# Designing an antibody Fv against a clostridial glutaredoxin domain-containing protein

The target is a glutaredoxin domain-containing protein from Clostridia: MIKIYSTSWCPACIKAKRFFDMKGWNYEEINVADKHEDREEVFKVSGQRTVPVVDVNGEIIVGFDKKAIEVAFNK

The starting antibody Fv, with its heavy (H:) and light (L:) chains each numbered sequentially, is: VH: QVHLVQSGAEVKEPGSSVTVSCKASGGSFKYLIVSWVRQAPGQGLEWMGGIDVMLDETTSAQRFQGRVTFTADESTTTVYMDLSSLRSDDTAVYYCARGRFLRPKKGGRVILVGLDSWGQGTLVTVSS VL: EIVMTQSPATLSLSSGERATLSCRASRSVGTALAWYQQKPGQAPRLLIYDASTRATGFSARFAGSGSGTEFTLTISSLQSEDSAIYYCQQVLPGLGGTFGQGTKVEIK

Modelled complex:
């Protein structure tokens, strides 16, 4: 289960989502520009407010870090 | 619709290198995925690898690892394949082709379409 | 690595006949399977994607079917312009992947 906290205009978020698409990985997108509560949830889960934040089965990865995401997915 | 135009035919000596270019037009270059496929005379299609321009990621088929490099130049909307240490069995027509996928809608399954636009091919002849 | 095996190697038929081409994957590929048509001296053309969806520009005479490990391309009424080599390809992430060795379709 992958969750991504993102905005539609963020270049790193766009790259991350494309990376998931190319892997055939399903994900849930939480667009933080749409809801104030989602912005605070980014801070709660990651300790900072920048996007993307990727949650792979509970493992939190800040930014688009392909290697870290792949390692977390393959656990 | 993307159009791919490749560089002209090459004749090479064993042990040398070749660069084949593939100029793209008619789409957004940064969103391109380009695969390279070769075909020796009278033989089938062989996937060599490719480049995802957006992700700046390359993949090579195991047979070509260490000998092939794929690069992209956004300013000229051109991708390149460099093949080194040429030998006579590298004589082939080399194609670039655009890879495409579809995400039909939110929550929909990604469809991997494949190679839906091909360059005209570049004959590389390595003298025996 | 997934091996794609096509049969027959050559299919020699009369005009108007039904052609059936087979493609087998060594492991399940779901529906991530494409077919290509290649005529002499030309680049291949994408014919079928996602196992059964026909690409733009091909007649309804072409139909793809199958999933998992076994796939079929059918040409319902063979025309002279259908003489070509047909390749299947398992479509991987990054949109590359292994090709079958091809089936040559020719008109007697």
């Amino acid at each position: 289960m992958i969750k991504i906290y993102s905005t539609s205009w963020c270049p790193a978020c766009i790259k991350a989502k494309r990376f998931f698409d190319m892997k055939g990985w399903n994900y849930e997108e939480i667009n933080v520009a749409d809801k104030h509560e989602d912005r605070e949830e980014v801070f709660k889960v990651s300790g900072q407010r920048t996007v993307p934040v990727v949650d792979v089965n509970g493992e939190i990865i800040v930014g688009f870090d392909k290697k870290a995401i792949e390692v977390a997915f393959n656990k | 619709q993307v159009h791919l135009v490749q560089s002209g035919a090459e004749v090479k000596e064993p042990g040398s290198s070749v660069t084949v270019s593939c100029k793209a037009s008619g789409g957004s270059f940064k969103y391109l995925i380009v695969s390279w496929v070769r075909q020796a005379p009278g033989q089938g299609l062989e996937w060599m690898g490719g480049i995802d321009v957006m992700l700046d990621e390359t993949t090579s088929a195991q047979r070509f690892q260490g000998r092939v490099t794929f690069t992209a130049d956004e300013s000229t909307t051109t991708v390149y394949m460099d093949l080194s240490s040429l030998r006579s069995d590298d004589t082939a027509v080399y194609y670039c082709a655009r890879g495409r996928f579809l995400r039909p809608k939110k929550g929909g399954r990604v469809i991997l379409v494949g190679l839906d636009s091909w360059g005209q091919g570049t004959l590389v002849t390595v003298s025996s | 690595e997934i091996v794609m095996t096509q049969s027959p190697a050559t299919l020699s038929l009369s005009s108007g006949e039904r052609a059936t081409l087979s493609c087998r994957a060594s492991r399940s590929v779901g529906t991530a399977l494409a077919w290509y048509q290649q005529k002499p001296g030309q680049a291949p053309r994408l014919l079928i994607y996602d196992a059964s969806t026909r690409a733009t520009g091909f007649s309804a005479r072409f139909a793809g079917s199958g999933s998992g490990t076994e796939f079929t391309l059918t040409i319902s009424s063979l025309q002279s312009e259908d003489s070509a080599i047909y390749y299947c390809q398992q479509v991987l992430p990054g949109l590359g992947g292994t090709f079958g060795q091809g089936t040559k379709v020719e008109i007697k």

All structures and binding effects described here are computed predictions, not measurements.

## Candidate 1

Two mutations are made together: L to F at position H:55, in CDR-H2, and P to N at position L:93, in CDR-L3. Predicted binding is weaker than for the starting design.

H:L55 originally rests against K15, R18, F19 and F64 of the target (whose residues carry no prefix), while L:P93 lies against M22 and K23. The candidate cannot be placed reliably on the target, so its contacts are unknown. Either the larger ring or the loss of proline could be responsible. The starting design remains the running best.

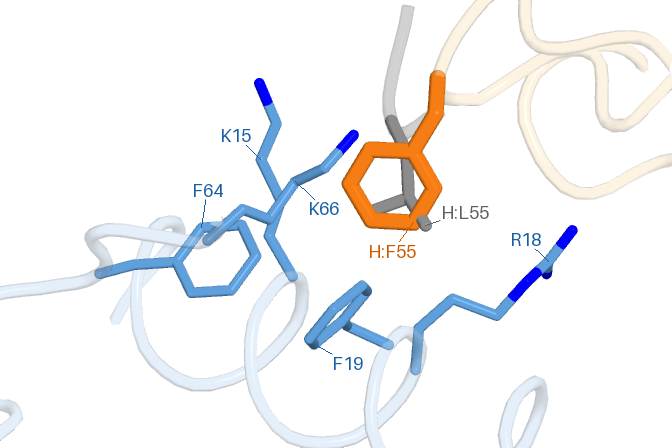
The L to F mutation at H:55 is shown near K15, R18, F19, F64 and K66, with the old side chain gray, the new one orange and target residues blue. These views use one predicted model apiece and draw its polar contacts as dashes; the discussion ignores those that don't recur across predictions.

## Candidate 2

The mutation is E to L at position H:57, in CDR-H2. It is predicted to improve binding.

H:E57 forms a salt bridge with K66, which leucine gives up in exchange for contact with F19. Nearby, H:D52 gains contact with M22 and H:L55 gains a backbone hydrogen bond to K66, although H:M54 loses I14. In CDR-H3, H:R103 adds a hydrogen bond to Y27. Covering an aromatic ring may be worth more here than an ion pair that competes with water. This candidate becomes the running best.

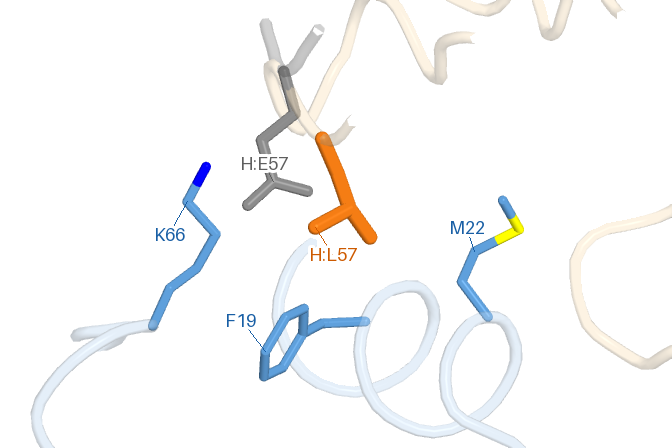
The E to L mutation at H:57 is shown with target residues F19, M22 and K66.

## Candidate 3

Position H:55 changes from L to I, and the candidate comes out ahead in the prediction.

Both isomers touch K15, R18, F19, M22 and F64, and both make the backbone hydrogen bond to K66. The visible difference is next door, where H:M54 recovers its contact with I14. Isoleucine branches closer to the backbone, which may seat the loop better without changing its hydrophobic character. H:I55 joins H:L57 in the running best.

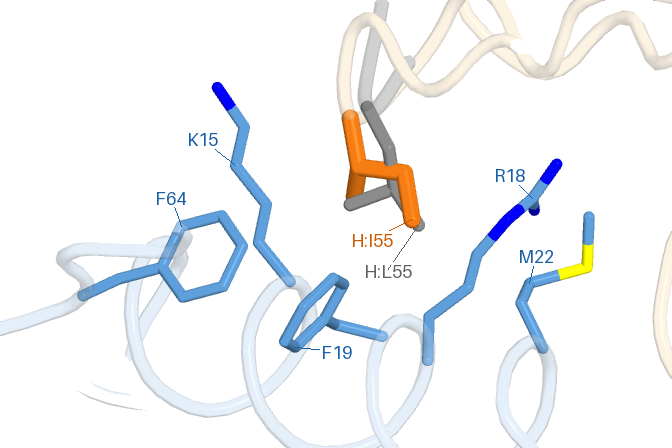
The L to I mutation at H:55 is shown with target residues K15, R18, F19, M22 and F64.

## Candidate 4

Changing I to Y at position H:55 is predicted to impair binding severely.

Isoleucine sits among F19, M22, F64 and the long side chains of K15 and R18. With tyrosine, the model finds no dependable arrangement of the complex. A rigid ring tipped with a hydroxyl is plausibly too large for this space. H:I55 stays.

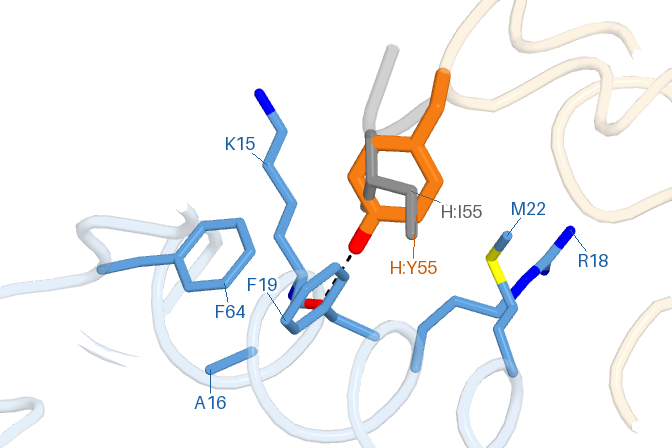
The I to Y mutation at H:55 is shown with target residues K15, A16, R18, F19, M22 and F64.

## Candidate 5

With D to Q at position H:52, in CDR-H2, the Fv is expected to be a much weaker binder.

H:D52 forms a salt bridge with R18 and also touches M22. Glutamine can form hydrogen bonds, but it is longer and uncharged. Its placement is too uncertain to yield contacts, though losing the negative partner of R18 is a likely cause of the decline. The aspartate is retained.

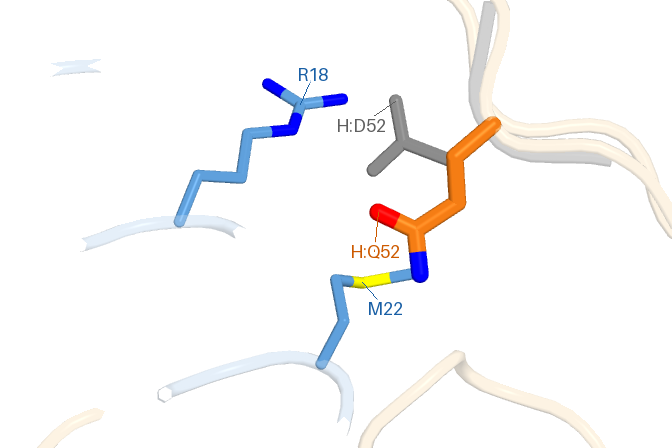
The D to Q mutation at H:52 is shown with target residues R18 and M22, with the variant laid onto the earlier design's pose.

## Candidate 6

Next comes D to R at position H:56, also in CDR-H2. Predicted binding is essentially unchanged.

Both residues hydrogen-bond to K66 through the backbone. A charge reversal near a lysine might seem costly, but a main-chain interaction can survive a change of side chain, which probably explains the tolerance. The running best keeps H:D56.

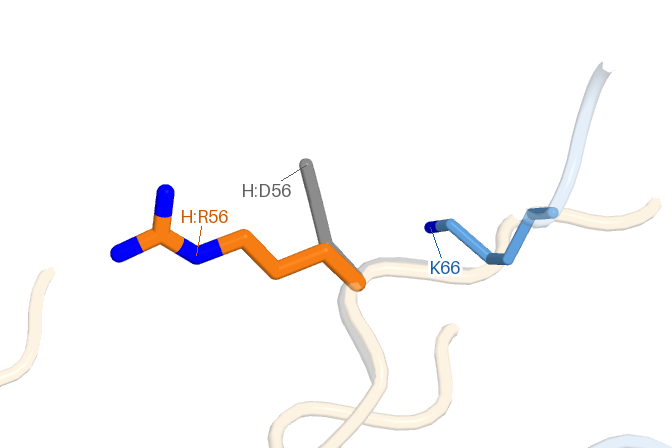
The D to R mutation at H:56 is shown with target residue K66.

## Candidate 7

The mutation I to F at position H:55 puts the candidate far behind in the prediction.

The close fit of isoleucine against F19, M22 and F64 gives way to a complex that cannot be modelled with confidence. Phenylalanine lacks the hydroxyl of tyrosine, so the problem they share is probably the bulk or flat shape of the ring. The mutation is dropped.

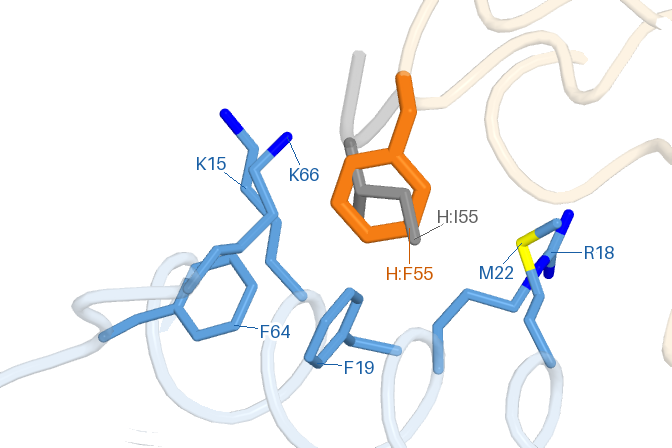
The I to F mutation at H:55 is shown with target residues K15, R18, F19, M22, F64 and K66.

## Candidate 8

This candidate combines M to D at position H:54, in CDR-H2, with G to F at position L:94, in CDR-L3. Predicted binding is much weaker.

H:M54 lies along I14, K15 and R18. Aspartate loses I14 but forms salt bridges with K15 and R18, plus a backbone hydrogen bond to K15. Where L:G94 only grazes M22, phenylalanine rests against it and makes a hydrogen bond between the backbones. However, H:I55 loses M22 and F64, and L:P93 loses G24.

The new polar bonds apparently fail to make up for the lost hydrophobic packing, although the blame cannot be divided between the mutations. Neither is kept.

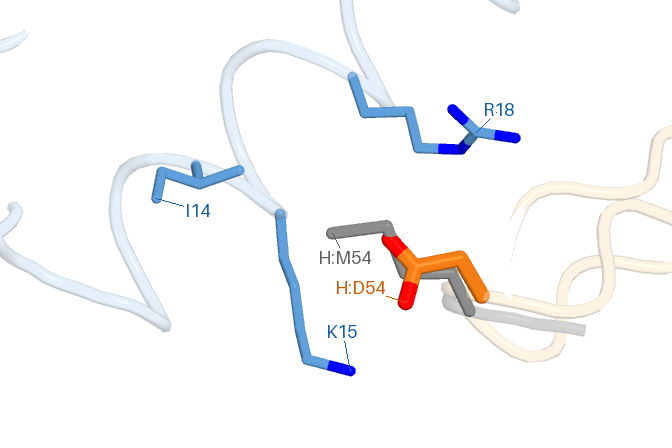
The M to D mutation at H:54 is shown with target residues I14, K15 and R18.

## Candidate 9

Position L:94 changes from G to N, and the prediction is about level with the running best.

Like glycine, asparagine makes only glancing contact with M22. Elsewhere, H:F101 in CDR-H3 loses its contact with M22, at no evident net cost. A small polar side chain seems to fit here without contributing, and L:G94 stays.

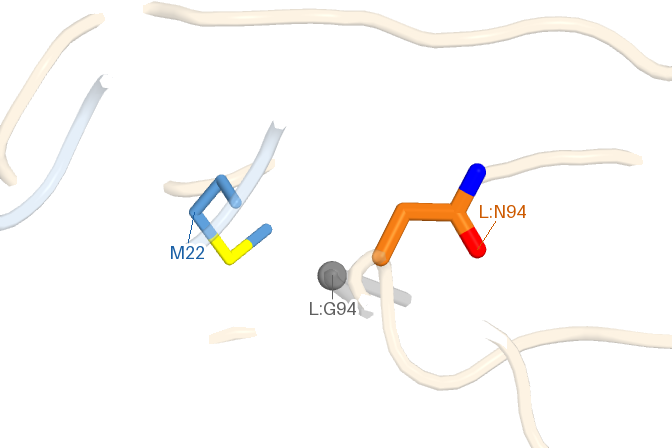
The G to N mutation at L:94 is shown with target residue M22.

## Candidate 10

Replacing G with Q at position L:94 is predicted to impair binding.

Glutamine extends past M22 toward K23 and G24 but only brushes them, while L:P93 loses its contact with G24. Being longer than asparagine, it may displace its neighbor without gaining a firm hold of its own. The running best is unchanged.

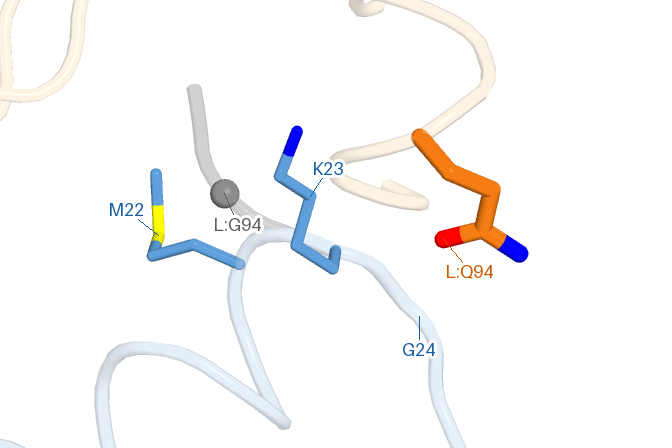
The G to Q mutation at L:94 is shown with target residues M22, K23 and G24, with the old binder laid onto the new pose.

## Candidate 11

The mutation L to N at position H:57 yields what is expected to be a far weaker binder.

Leucine covers part of F19, whereas asparagine hardly reaches either F19 or K66. The two side chains are similar in size, so polarity is the likely issue: the amide offers neither the hydrophobic surface of leucine nor the salt bridge of the original glutamate. H:L57 is retained.

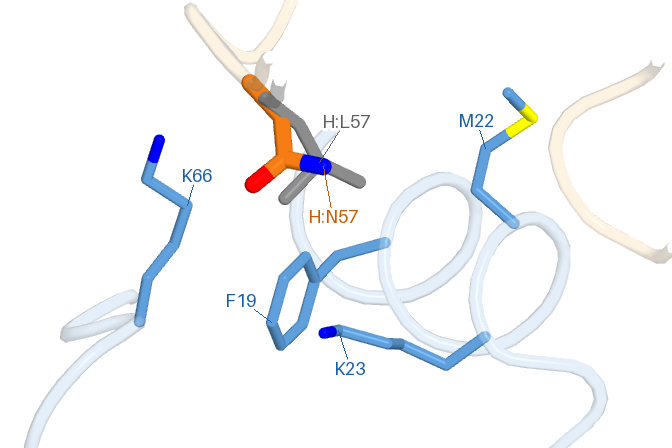
The L to N mutation at H:57 is shown with target residues F19, M22, K23 and K66.

## Candidate 12

Here I to P at position H:55 accompanies L to I at position H:57. The pair comes out far behind in the prediction.

Both original residues contact F19, and H:I55 also supplies a backbone hydrogen bond to K66. No trustworthy binding geometry emerges for the variant. Proline restricts the backbone and could distort CDR-H2, but the effect of H:I57 cannot be separated from it. Both mutations are discarded.

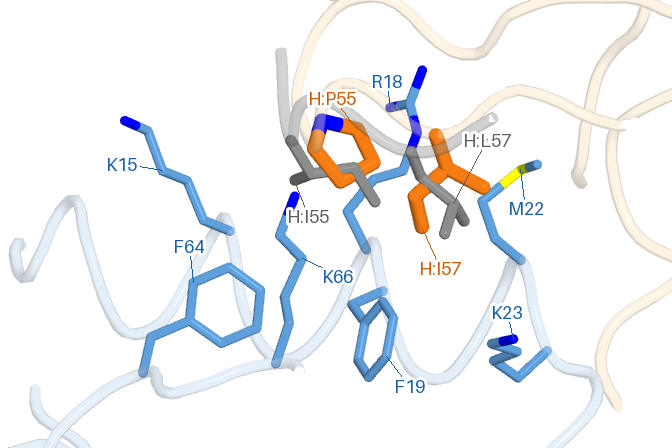
The I to P mutation at H:55 and L to I mutation at H:57 are shown with target residues K15, R18, F19, M22, K23, F64 and K66.

## Candidate 13

With P to G at position L:93, predicted binding is weaker.

In the running best, the proline ring lies against K23 and G24. Glycine makes only a faint contact with M22, and H:I55 loses M22 as well. Removing the ring takes away contact surface and probably loosens CDR-L3. The proline stays.

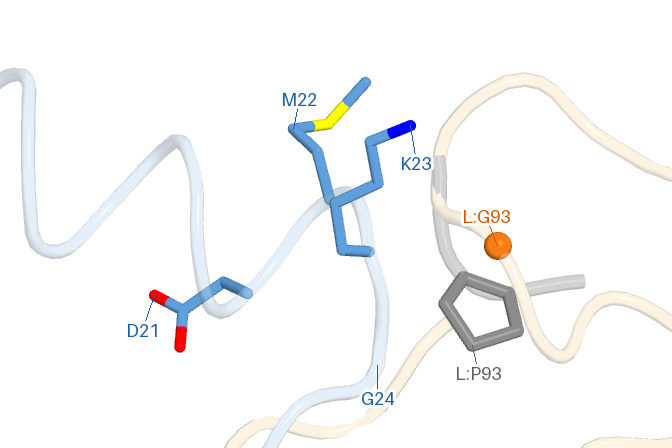
The P to G mutation at L:93 is shown with target residues D21, M22, K23 and G24.

## Candidate 14

Changing D to Y at position H:52 is predicted to impair binding greatly.

Tyrosine cannot reproduce the salt bridge with R18, and it brings a large ring to a site beside M22. As with glutamine, the modelled complex is too uncertain to interpret. Both results are consistent with a need for a short, negatively charged side chain, and H:D52 is kept.

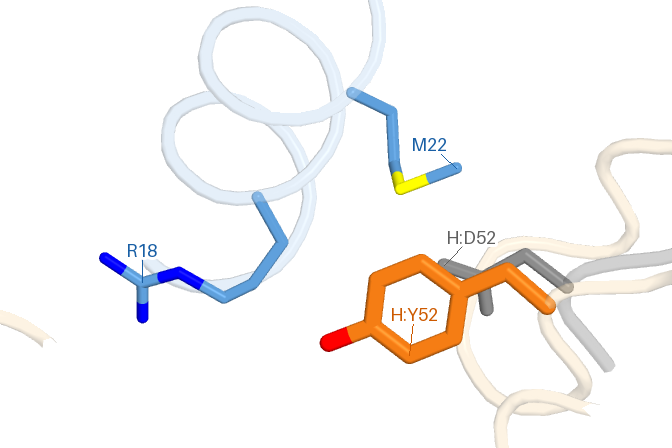
The D to Y mutation at H:52 is shown with target residues R18 and M22.

## Candidate 15

CDR-L3 receives P to H at position L:93 and G to F at position L:94. This candidate is expected to be a weaker binder.

Histidine keeps no lasting contact with the target, giving up the hold of proline on K23 and G24. Phenylalanine turns a glancing contact with M22 into a fuller one. That gain seems insufficient to offset the loss beside it, though neither mutation is tested alone. The running best stands.

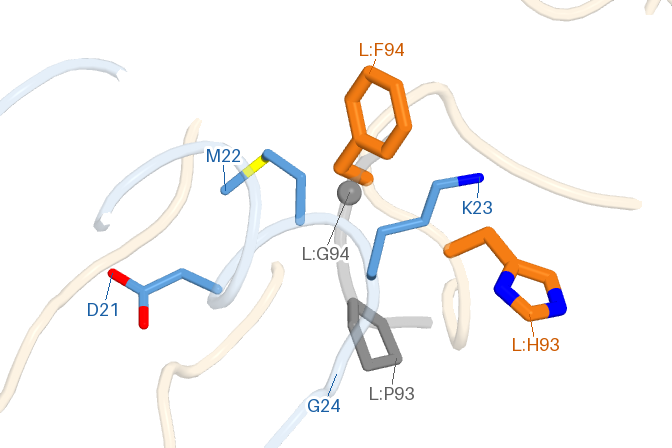
The P to H mutation at L:93 and G to F mutation at L:94 are shown with target residues D21, M22, K23 and G24.

## Candidate 16

The mutations are Y to D at position H:31, in CDR-H1, and L to G at position L:95, in CDR-L3. Together they are predicted to improve binding.

H:D31 preserves the backbone hydrogen bond that tyrosine makes to R18. L:G95 gives up the contact of leucine with M22 and has no persistent partner. Meanwhile, L:P93 shifts from G24 to M22, and H:R103 comes to rest against Y27.

An extra negative charge may suit the surroundings of R18, although no new salt bridge appears, and glycine may let CDR-L3 settle differently. Neither mutation can be credited alone. Both enter the running best.

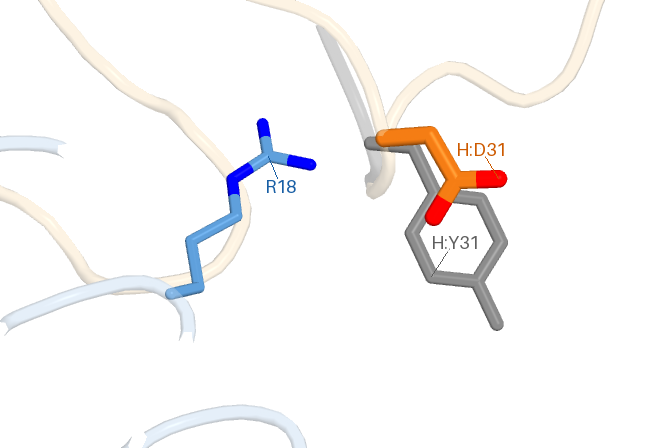
The Y to D mutation at H:31 is shown with target residue R18.

## Candidate 17

After P to I at position L:93, the candidate falls behind in the prediction.

Isoleucine contacts M22 just as proline now does, but H:L57 loses a contact with M22 and H:R103 loses its packing against Y27. Hydrophobicity alone therefore seems insufficient. As the glycine variant also suggests, proline may matter for the loop shape it imposes. L:P93 is retained.

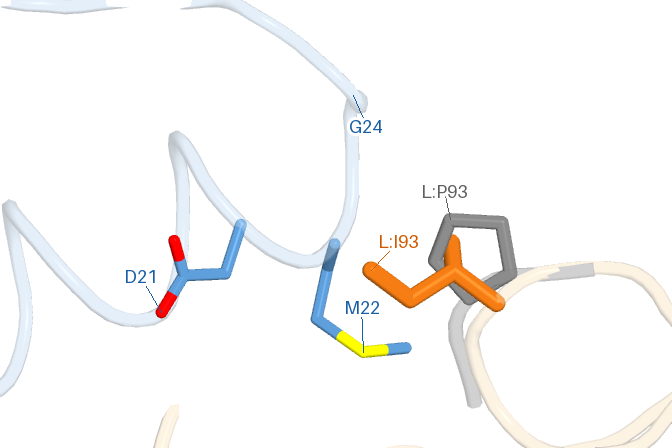
The P to I mutation at L:93 is shown with target residues D21, M22 and G24.

## The final design and what the target favors

Candidate 16 is the best design overall. It carries Y to D at H:31, L to I at H:55, E to L at H:57 and L to G at L:95. Its interface is modelled with confidence, and its predicted binding is much stronger than that of the starting design.

Its sequence is: VH: QVHLVQSGAEVKEPGSSVTVSCKASGGSFKDLIVSWVRQAPGQGLEWMGGIDVMIDLTTSAQRFQGRVTFTADESTTTVYMDLSSLRSDDTAVYYCARGRFLRPKKGGRVILVGLDSWGQGTLVTVSS VL: EIVMTQSPATLSLSSGERATLSCRASRSVGTALAWYQQKPGQAPRLLIYDASTRATGFSARFAGSGSGTEFTLTISSLQSEDSAIYYCQQVLPGGGGTFGQGTKVEIK

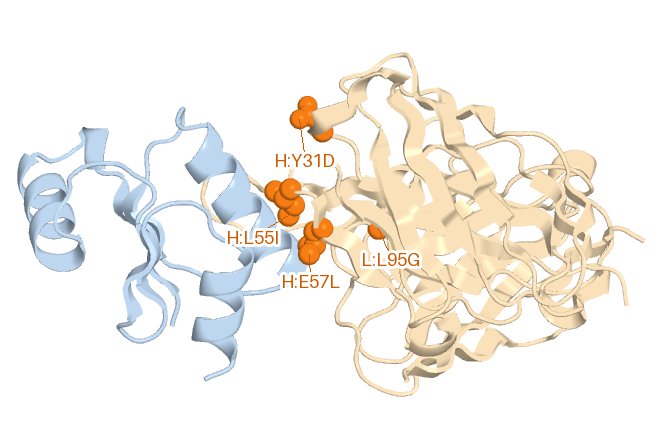
The whole final complex is shown with the target pale blue, the binder pale orange and the side chains that differ from the start as orange spheres.

The predictions favor a binder that covers the target's helical face from I14 to M22, mainly through CDR-H2. The hydrophobic patch of F19, M22 and F64 is best served by branched aliphatic side chains, with isoleucine at H:55 and leucine at H:57. Beside them, H:M54 covers I14, K15 and R18, and proline is preferred at L:93, next to M22.

Charge is favored in particular places. R18 calls for a short acidic partner at H:52, supported by a backbone hydrogen bond from H:31. K66 is adequately served by the backbones of H:55 and H:56. H:I33 and H:F101 lie against R18 and M22, while H:R103 pairs with D21 and touches Y27, but these three positions are never varied, so their preferences remain untested.

The predictions argue against aromatic rings at H:55, polar residues at H:57, neutral replacements at H:52, loss of the proline at L:93 and longer side chains such as glutamine at L:94. They also discourage adding salt bridges at the expense of hydrophobic packing.